Side-chain edits in a nanobody designed against a CYTH domain-containing protein

The target was a CYTH domain-containing protein from Chitinophagaceae: MMLECVPLKEIIINKIRLPFGIPRELVRAKLGVAYDEQNEEVLLENEDTPIFLRRDLYNQLHSNDSYFFLHYDQNNFLFELEVHHCKKIKLFGIEFNFMDEAELIANELSQHAAITEEKEGYWHFGEIRIHIMNETQMGEEENSKLGYFCCSAGELMQ

The starting nanobody, numbered sequentially along its chain: QVQLQESGGGLVQAGGSLRLSCAVSGISGPIDDWYWYRQAPGKQRELVAIIISFGRTFYADSAKGRFTISRDNTKNTVYLQMDNLKPEDTAVYYCNAKANNDSYWGQGTQVTVSS

Backbone model:
């Protein structure tokens, strides 16, 4: 499965265009593949407004070739792609995958957008709302390869 | 069998700090999200802090600016750093881990803040 991110605008999954802000049911209909629905509404101590954790997991693909979430806001509109594994990711015309070195990916992306926060194995491109991490940051012992990619149009709360 | 072990609770004077830890064992695959709840005497268990995936944190207003949730995936461990503690923070603190639509709870650790 090939995933493409157009920062702040849309996600493209195997040539299917998914603009940020479209309804969850439309995303499901356009993709037409099996998903595992996850919905949580959590209320923080002494607060009246819940946090909505709404995402669909896609992991029933050829030989476990893909493991990604599509996240939805409180109105069930698409706002984020979170990728743990896939065959290929495309961003700024740059193609990469989970066999590539995460730091080299981050350096190449930095020619297109500023790194706004960096920690060991973690890179945040805040202006375009992109996060990447290596496998060590994802809990793997001493693995500098890409382990996580996140593309969002939503604002991180707090 | 999945087990969560909390540690780091205890007695501290107001204005002090504690760091809670919760380690999970016996699970296959990554932890999706971590939660810290607390239950004060005579109250229901209430949610204090969340870390979703690897970037998004949320805090109750009572904790904001004083508590910090973090995770170390190499140890399958979540932390709650609690600074400037107040008597109102006295409670049993519970960690909760979410993975593959399953939810796992720790046994709780007592935090007591004396004036």
């Amino acid at each position: 499965m090939m995933l493409e991110c157009v920062p702040l605008k849309e996600i493209i999954i195997n040539k299917i265009r998914l603009p940020f802000g479209i309804p969850r049911e439309l995303v499901r209909a356009k993709l037409g593949v099996a998903y595992d629905e996850q919905n949580e509404e959590v209320l923080l101590e002494n607060e009246d407004t819940p946090i909505f954790l709404r995402r669909d997991l896609y992991n029933q693909l050829h030989s476990n070739d893909s493991y990604f979430f599509l996240h939805y806001d409180q109105n069930n509109f698409l706002f984020e792609l979170e990728v743990h594994h896939c065959k290929k990711i495309k961003l700024f015309g740059i193609e990469f995958n989970f066999m590539d070195e995460a730091e080299l990916i981050a350096n190449e992306l930095s020619q297109h957008a500023a790194i706004t926060e960096e920690k060991e194995g973690y890179w945040h491109f805040g202006e375009i709302r992109i996060h990447i991490m290596n496998e060590t940051q994802m809990g793997e012992e001493e693995n500098s390869k890409l382990g996580y990619f996140c593309c969002s149009a939503g604002e991180l709360m707090q | 069998q999945v087990q969560l072990q909390e540690s780091g609770g205890g007695l501290v004077q107001a204005g002090g700090s504690l760091r809670l830890s919760c380690a999970v064992s016996g699970i296959s695959g990554p932890i999706d999200d971590w939660y810290w709840y607390r239950q004060a005497p005579g109250k229901q268990r209430e949610l204090v802090a969340i870390i979703i995936s690897f970037g998004r944190t949320f805090y109750a207003d009572s904790a904001k600016g004083r508590f910090t949730i973090s995770r170390d995936n190499t140890k399958n461990t979540v932390y709650l750093q609690m600074d400037n503690l107040k008597p109102e923070d006295t409670a049993v603190y519970y960690c909760n881990a979410k993975a593959n639509n399953d939810s796992y709870w720790g046994q709780g650790t007592q935090v007591t803040v004396s004036s």

All structures and all changes in binding described here were computed, and none was checked by experiment.

The first variant changed serine 53 to arginine and phenylalanine 54 to tryptophan in the binder's CDR2. Ser53 had hydrogen-bonded to target Glu82 and Tyr148, and Phe54 had lain against target Met133, Met138 and Tyr148. Predicted affinity fell sharply, so the starting design remained the template. No reliable pose emerged. Enlarging both neighbors may have crowded the site, though their effects could not be separated.

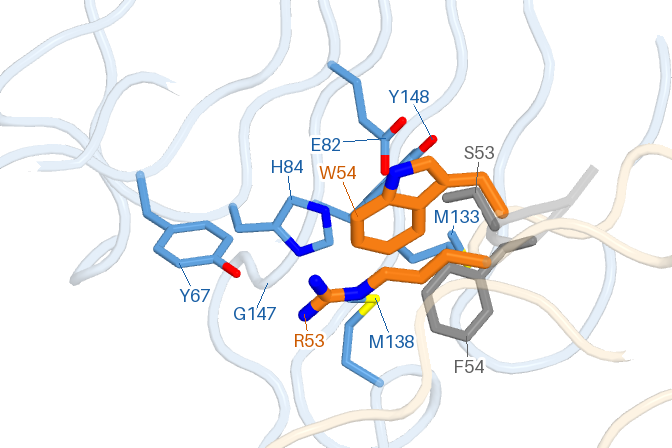
Serine 53 to arginine and phenylalanine 54 to tryptophan, overlaid on the earlier pose near target Glu82 and Tyr148, with old side chains gray, new ones orange and target residues blue. Dashes in these pictures mark polar contacts in a single prediction; the text counts only contacts that most of the models share.

The next variant combined phenylalanine 58 to tyrosine in CDR2 with asparagine 101 to glutamine in CDR3. The old residues had rested on target Ile51 and Gln38, respectively. It was predicted to bind more tightly and became the template. Tyr58 kept the Ile51 contact, while Gln101 only grazed target Asp36 and Gln38. Elsewhere, binder Phe54 reached target His84, binder Arg56 hydrogen-bonded to target His71, and binder Asn100 lost its bond to target Tyr67. These conservative edits may have let the loops settle differently, but neither could be credited alone.

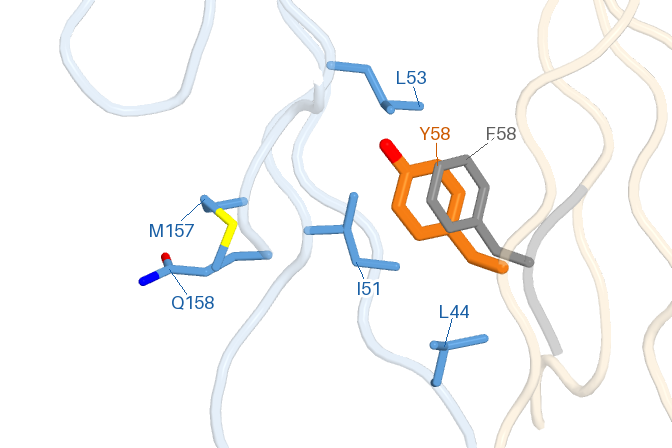
Phenylalanine 58 to tyrosine, with target Leu44, Ile51 and Leu53.

Aspartate 32 to serine in CDR1 was paired with tyrosine 59 to arginine in CDR2. Asp32 had brushed target Arg55 and Phe69, and Tyr59 had brushed target Leu44 and Glu47. The pair was predicted to weaken binding and was dropped. The new side chains remained peripheral, while binder Phe54 traded target His84 and Met138 for His131 and Cys150. Removing a negative charge near target Arg55 was one possible cost.

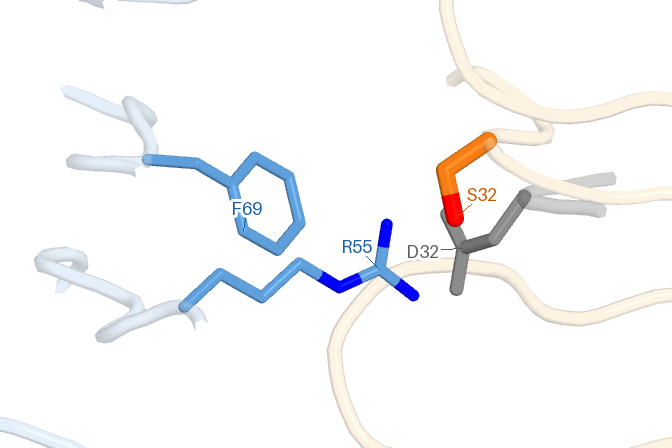
Aspartate 32 to serine, with target Arg55 and Phe69.

Another variant changed isoleucine 50 to leucine in CDR2 and lysine 98 to asparagine in CDR3. Ile50 had sat against target Val42 and Leu44, and Lys98 had formed a salt bridge with target Glu40. It ranked far worse and was set aside. The model found no dependable pose. Neutral asparagine could not replace the ion pair, a plausible cause, although leucine's different branching might also have fitted poorly.

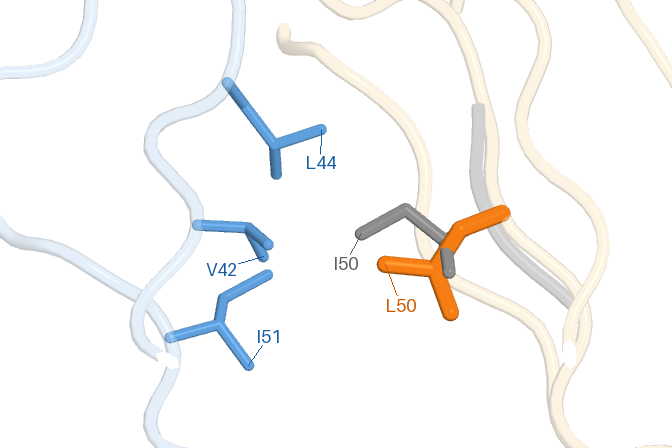
Isoleucine 50 to leucine, overlaid on the earlier pose with target Val42, Leu44 and Ile51.

Arginine 56 to asparagine was tested alone. This CDR2 arginine had hydrogen-bonded to target His71 and leaned on target Phe79. The variant was predicted to bind much more weakly, and the template stood. With no trustworthy pose to inspect, the cause was uncertain, but asparagine lacked both arginine's reach and its charge.

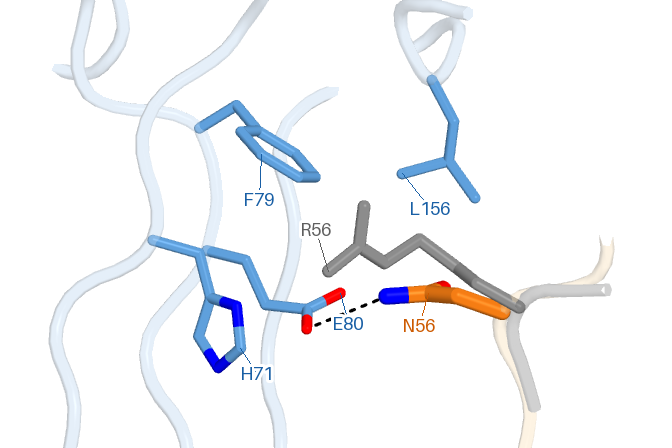
Arginine 56 to asparagine, with target His71, Phe79 and Glu80.

Phenylalanine 54 to glycine removed the CDR2 ring that had contacted target His84, Met133, Met138 and Tyr148. Predicted affinity fell, and the edit was not kept. The Gly54 backbone hydrogen-bonded to target Glu82, His131 and Tyr148, and binder Ser53 gained a bond to target Arg55, while binder Arg56 lost its bond to target His71. In this setting, the new polar contacts apparently did not repay the lost nonpolar packing.

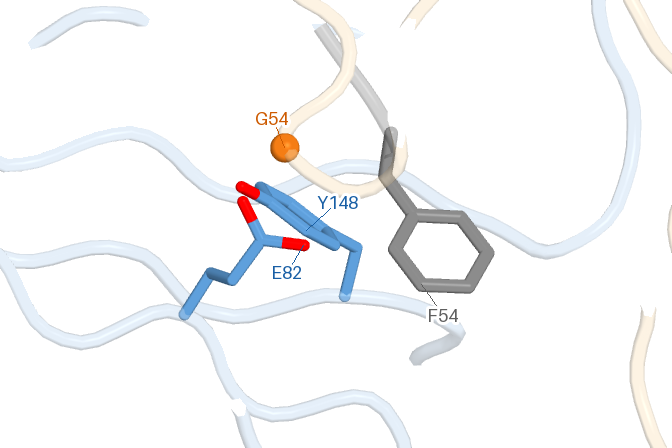
Phenylalanine 54 to glycine, with the old binder overlaid on the new pose near target Glu82 and Tyr148.

The same ring was replaced in a variant combining phenylalanine 54 to leucine with tyrosine 59 to aspartate, where the tyrosine had only skimmed target Leu44 and Glu47. This variant ranked worse and was discarded. Leu54 retained target Met133 and Tyr148 but not His84 or Met138, and binder Ile50 lost contact with target Leu44. Reduced packing could have been responsible, as could placing Asp59 near the like charge of target Glu47.

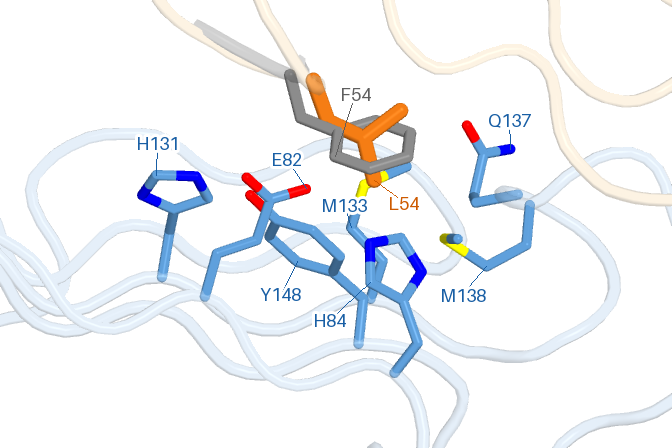
Phenylalanine 54 to leucine, with target His84, Met133, Met138 and Tyr148.

Serine 28 to threonine altered a CDR1 residue with no persistent target contact. Predicted binding was essentially unchanged, and the template kept serine. Thr28 also stayed clear of the target, so its extra methyl group probably had nothing to act on. Binder Phe54 lost its contact with target His84 at no evident cost.

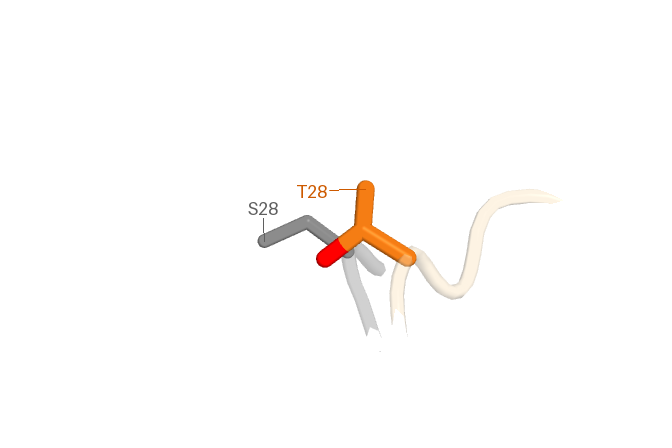
Serine 28 to threonine, with no target residue close enough to be drawn.

Aspartate 33 to phenylalanine in CDR1 came with tyrosine 59 to leucine. Asp33 had formed a salt bridge with target Arg55, whereas Tyr59 lay at the fringe near target Leu44 and Glu47. The edits were predicted to weaken binding greatly and were not retained. The binder could not be placed with confidence. Exchanging the partner of Arg55 for a bulky, uncharged ring seemed the likelier cause, though it was not tested alone.

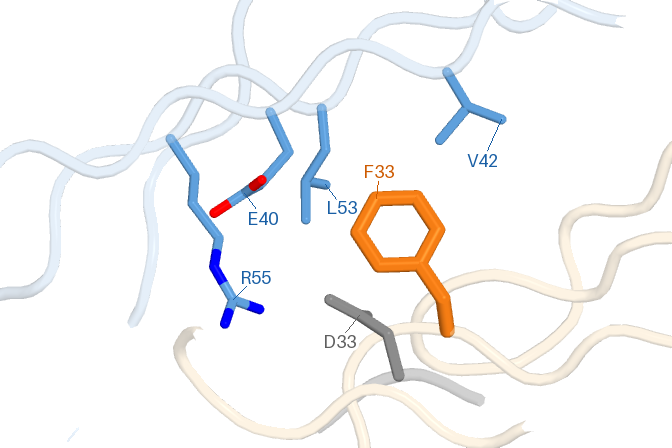
Aspartate 33 to phenylalanine, with target Glu40, Val42, Leu53 and Arg55.

Glycine 55 to leucine added a side chain at a CDR2 position that had made no lasting target contact. Predicted affinity rose, and this variant became the template. Leu55 settled against target Tyr122 and His131. The gain, attributable to this edit alone, probably came from covering ring surfaces that glycine could not reach.

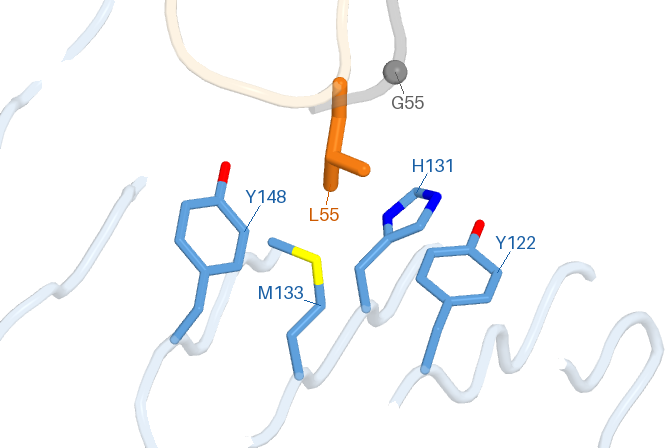
Glycine 55 to leucine, with target Tyr122, His131, Met133 and Tyr148.

Leucine 55 to lysine was then combined with lysine 98 to threonine, replacing the residue on target Tyr122 and His131 and the salt-bridge partner of target Glu40. The variant was predicted to bind far more weakly and was abandoned. Lys55 kept His131 and formed a salt bridge with target Glu80, but Thr98 made no steady contact. The new ion pair apparently could not offset what was lost. Both variants lacking Lys98 had now fared badly, although each carried another edit.

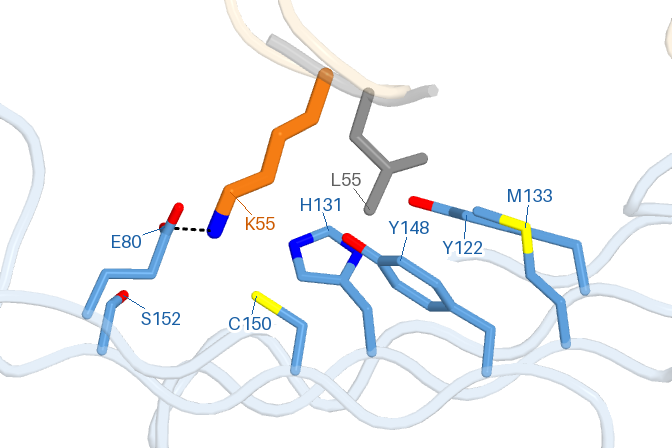
Leucine 55 to lysine, with target Glu80, Tyr122 and His131.

Leucine 55 to glycine was tried with arginine 56 to isoleucine. Leu55 had covered target Tyr122 and His131, and Arg56 had engaged target His71 and Phe79. Predicted affinity fell steeply, leaving the template as it was. No convincing pose was obtained. Since the previous template had docked with Gly55, the result pointed to position 56, where a branched hydrocarbon apparently served no better than asparagine had.

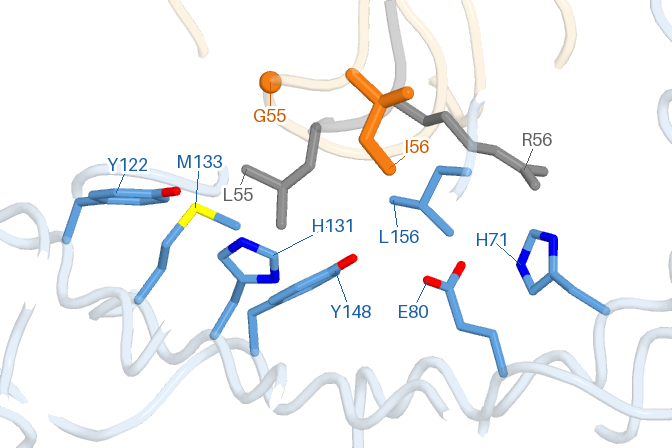
Leucine 55 to glycine and arginine 56 to isoleucine, with target His71, Tyr122 and His131.

A further variant changed proline 30 to arginine in CDR1 and isoleucine 50 to tyrosine. Pro30 had no stable target contact, and Ile50 had rested on target Leu44. It ranked far worse and was not pursued. The binder shifted, with Tyr50 lying on target Ile51. Arg30 formed a salt bridge with target Glu135, hydrogen-bonded to target His84 and the Gly147 backbone, and touched target Met138. However, binder framework residues Arg38, Leu47 and Val48 all lost hold of target Glu45. Either larger side chain could have displaced the binder, and the framework contacts seemed worth more than those gained.

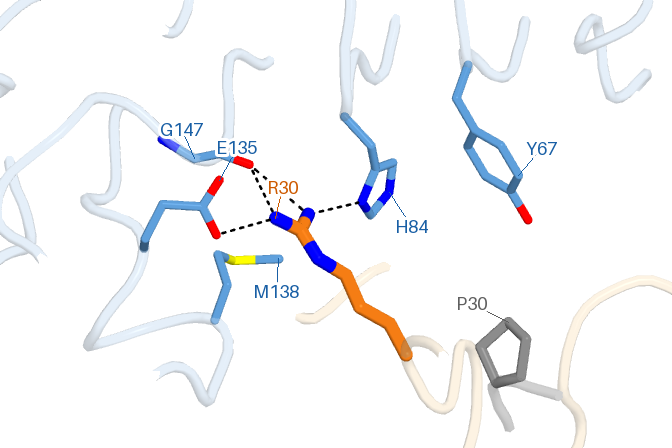
Proline 30 to arginine, with target His84, Glu135, Met138 and Gly147.

Isoleucine 52 to leucine was paired with phenylalanine 54 to glycine in CDR2. Ile52 had pressed on target Leu53, and Phe54 on target Met133, Met138 and Tyr148. The variant was predicted to bind much more tightly and became the template. Leu52 only grazed target Leu53, and the Gly54 backbone hydrogen-bonded to target Glu82. In CDR1, Pro30 now lay against target Tyr67, and Asp32 hydrogen-bonded to target Gln38 and Tyr67. Binder Leu55 left target His131 and lay on target Met138. Binder Val48 lost target Glu45, and binder Arg56 lost its bond to target His71, so that bond alone was unlikely to explain the earlier sensitivity of position 56.

Gly54 had lowered predicted affinity when flanked by Ile52 and Gly55, so its effect seemed to depend on context. Leu55 may have taken over some of the ring's packing while the slimmer loop let CDR1 approach, but the share due to Leu52 was not isolated.

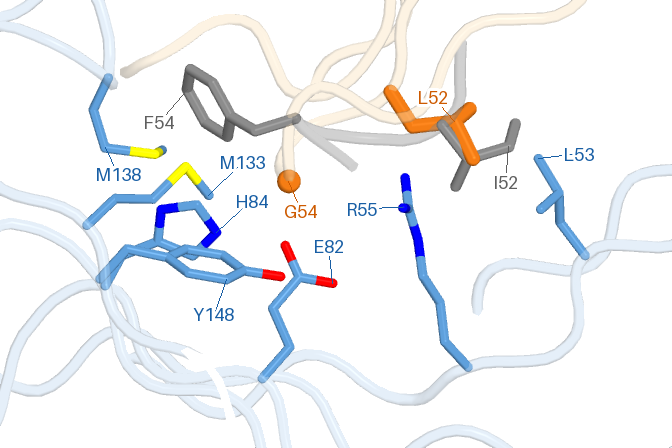
Isoleucine 52 to leucine and phenylalanine 54 to glycine, with target Leu53, Glu82, Met138 and Tyr148.

Glycine 29 to serine in CDR1 accompanied asparagine 100 to lysine in CDR3. Gly29 had made no regular target contact, and Asn100 had lightly touched target Asp36 and Asn59. The variant ranked about the same, and the template was retained. Ser29 stayed free, the Lys100 backbone hydrogen-bonded to target Gln38, and binder Asp61 lost its backbone bond to target Glu47. The added charge found no salt-bridge partner, which may explain its lack of effect.

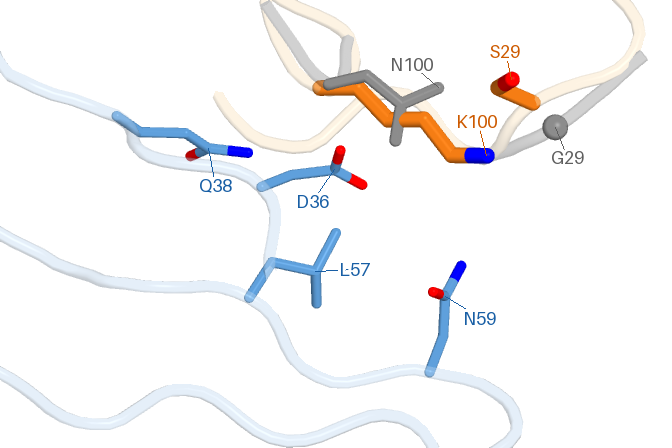
Glycine 29 to serine and asparagine 100 to lysine, with target Asp36, Gln38 and Asn59.

The best design carried Leu52, Gly54, Leu55, Tyr58 and Gln101, had a confidently modelled interface, and ranked far better than the start: QVQLQESGGGLVQAGGSLRLSCAVSGISGPIDDWYWYRQAPGKQRELVAIILSGLRTYYADSAKGRFTISRDNTKNTVYLQMDNLKPEDTAVYYCNAKANQDSYWGQGTQVTVSS

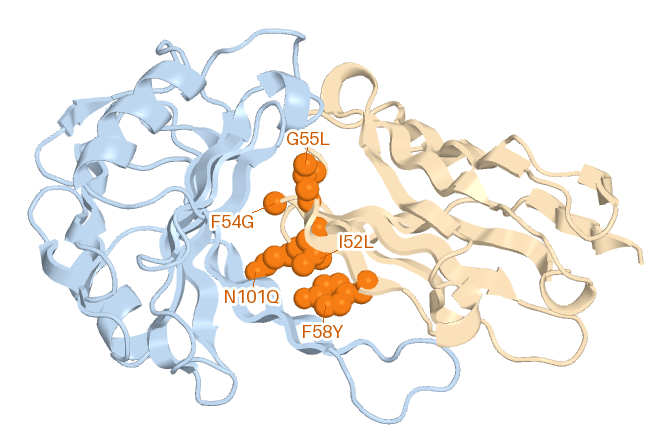
The final complex, with the target pale blue, the binder pale orange and side chains that differ from the start as orange spheres.

Against this target, the predictions favored complementary charges facing its strands, with an acid at binder position 33 for target Arg55 and a lysine at 98 for target Glu40. They favored an undisturbed framework grip, with binder Arg38, Leu47 and Ser62 holding target Glu45 and binder Asn73 bonding to target residues 138 to 140. Nonpolar target residues Val42, Leu44 and Ile51 were covered by binder Leu47, Ile50 and an aromatic ring at 58. In CDR2, the preferred arrangement placed a small hydrogen-bonding Ser53 and the Gly54 backbone at target Glu82, in the company of Leu52, a hydrophobic Leu55 and a retained Arg56. Binder Pro30 and Asp32 completed the interface at target Tyr67.

The predictions disfavored replacing Arg56, or shrinking Phe54 without the neighboring leucines. Judging only from paired edits, they also argued against breaking the salt bridges at binder positions 33 and 98, or adding bulk at 30, 50, 53 and 54. Edits at positions 28, 29 and 100 offered no predicted gain.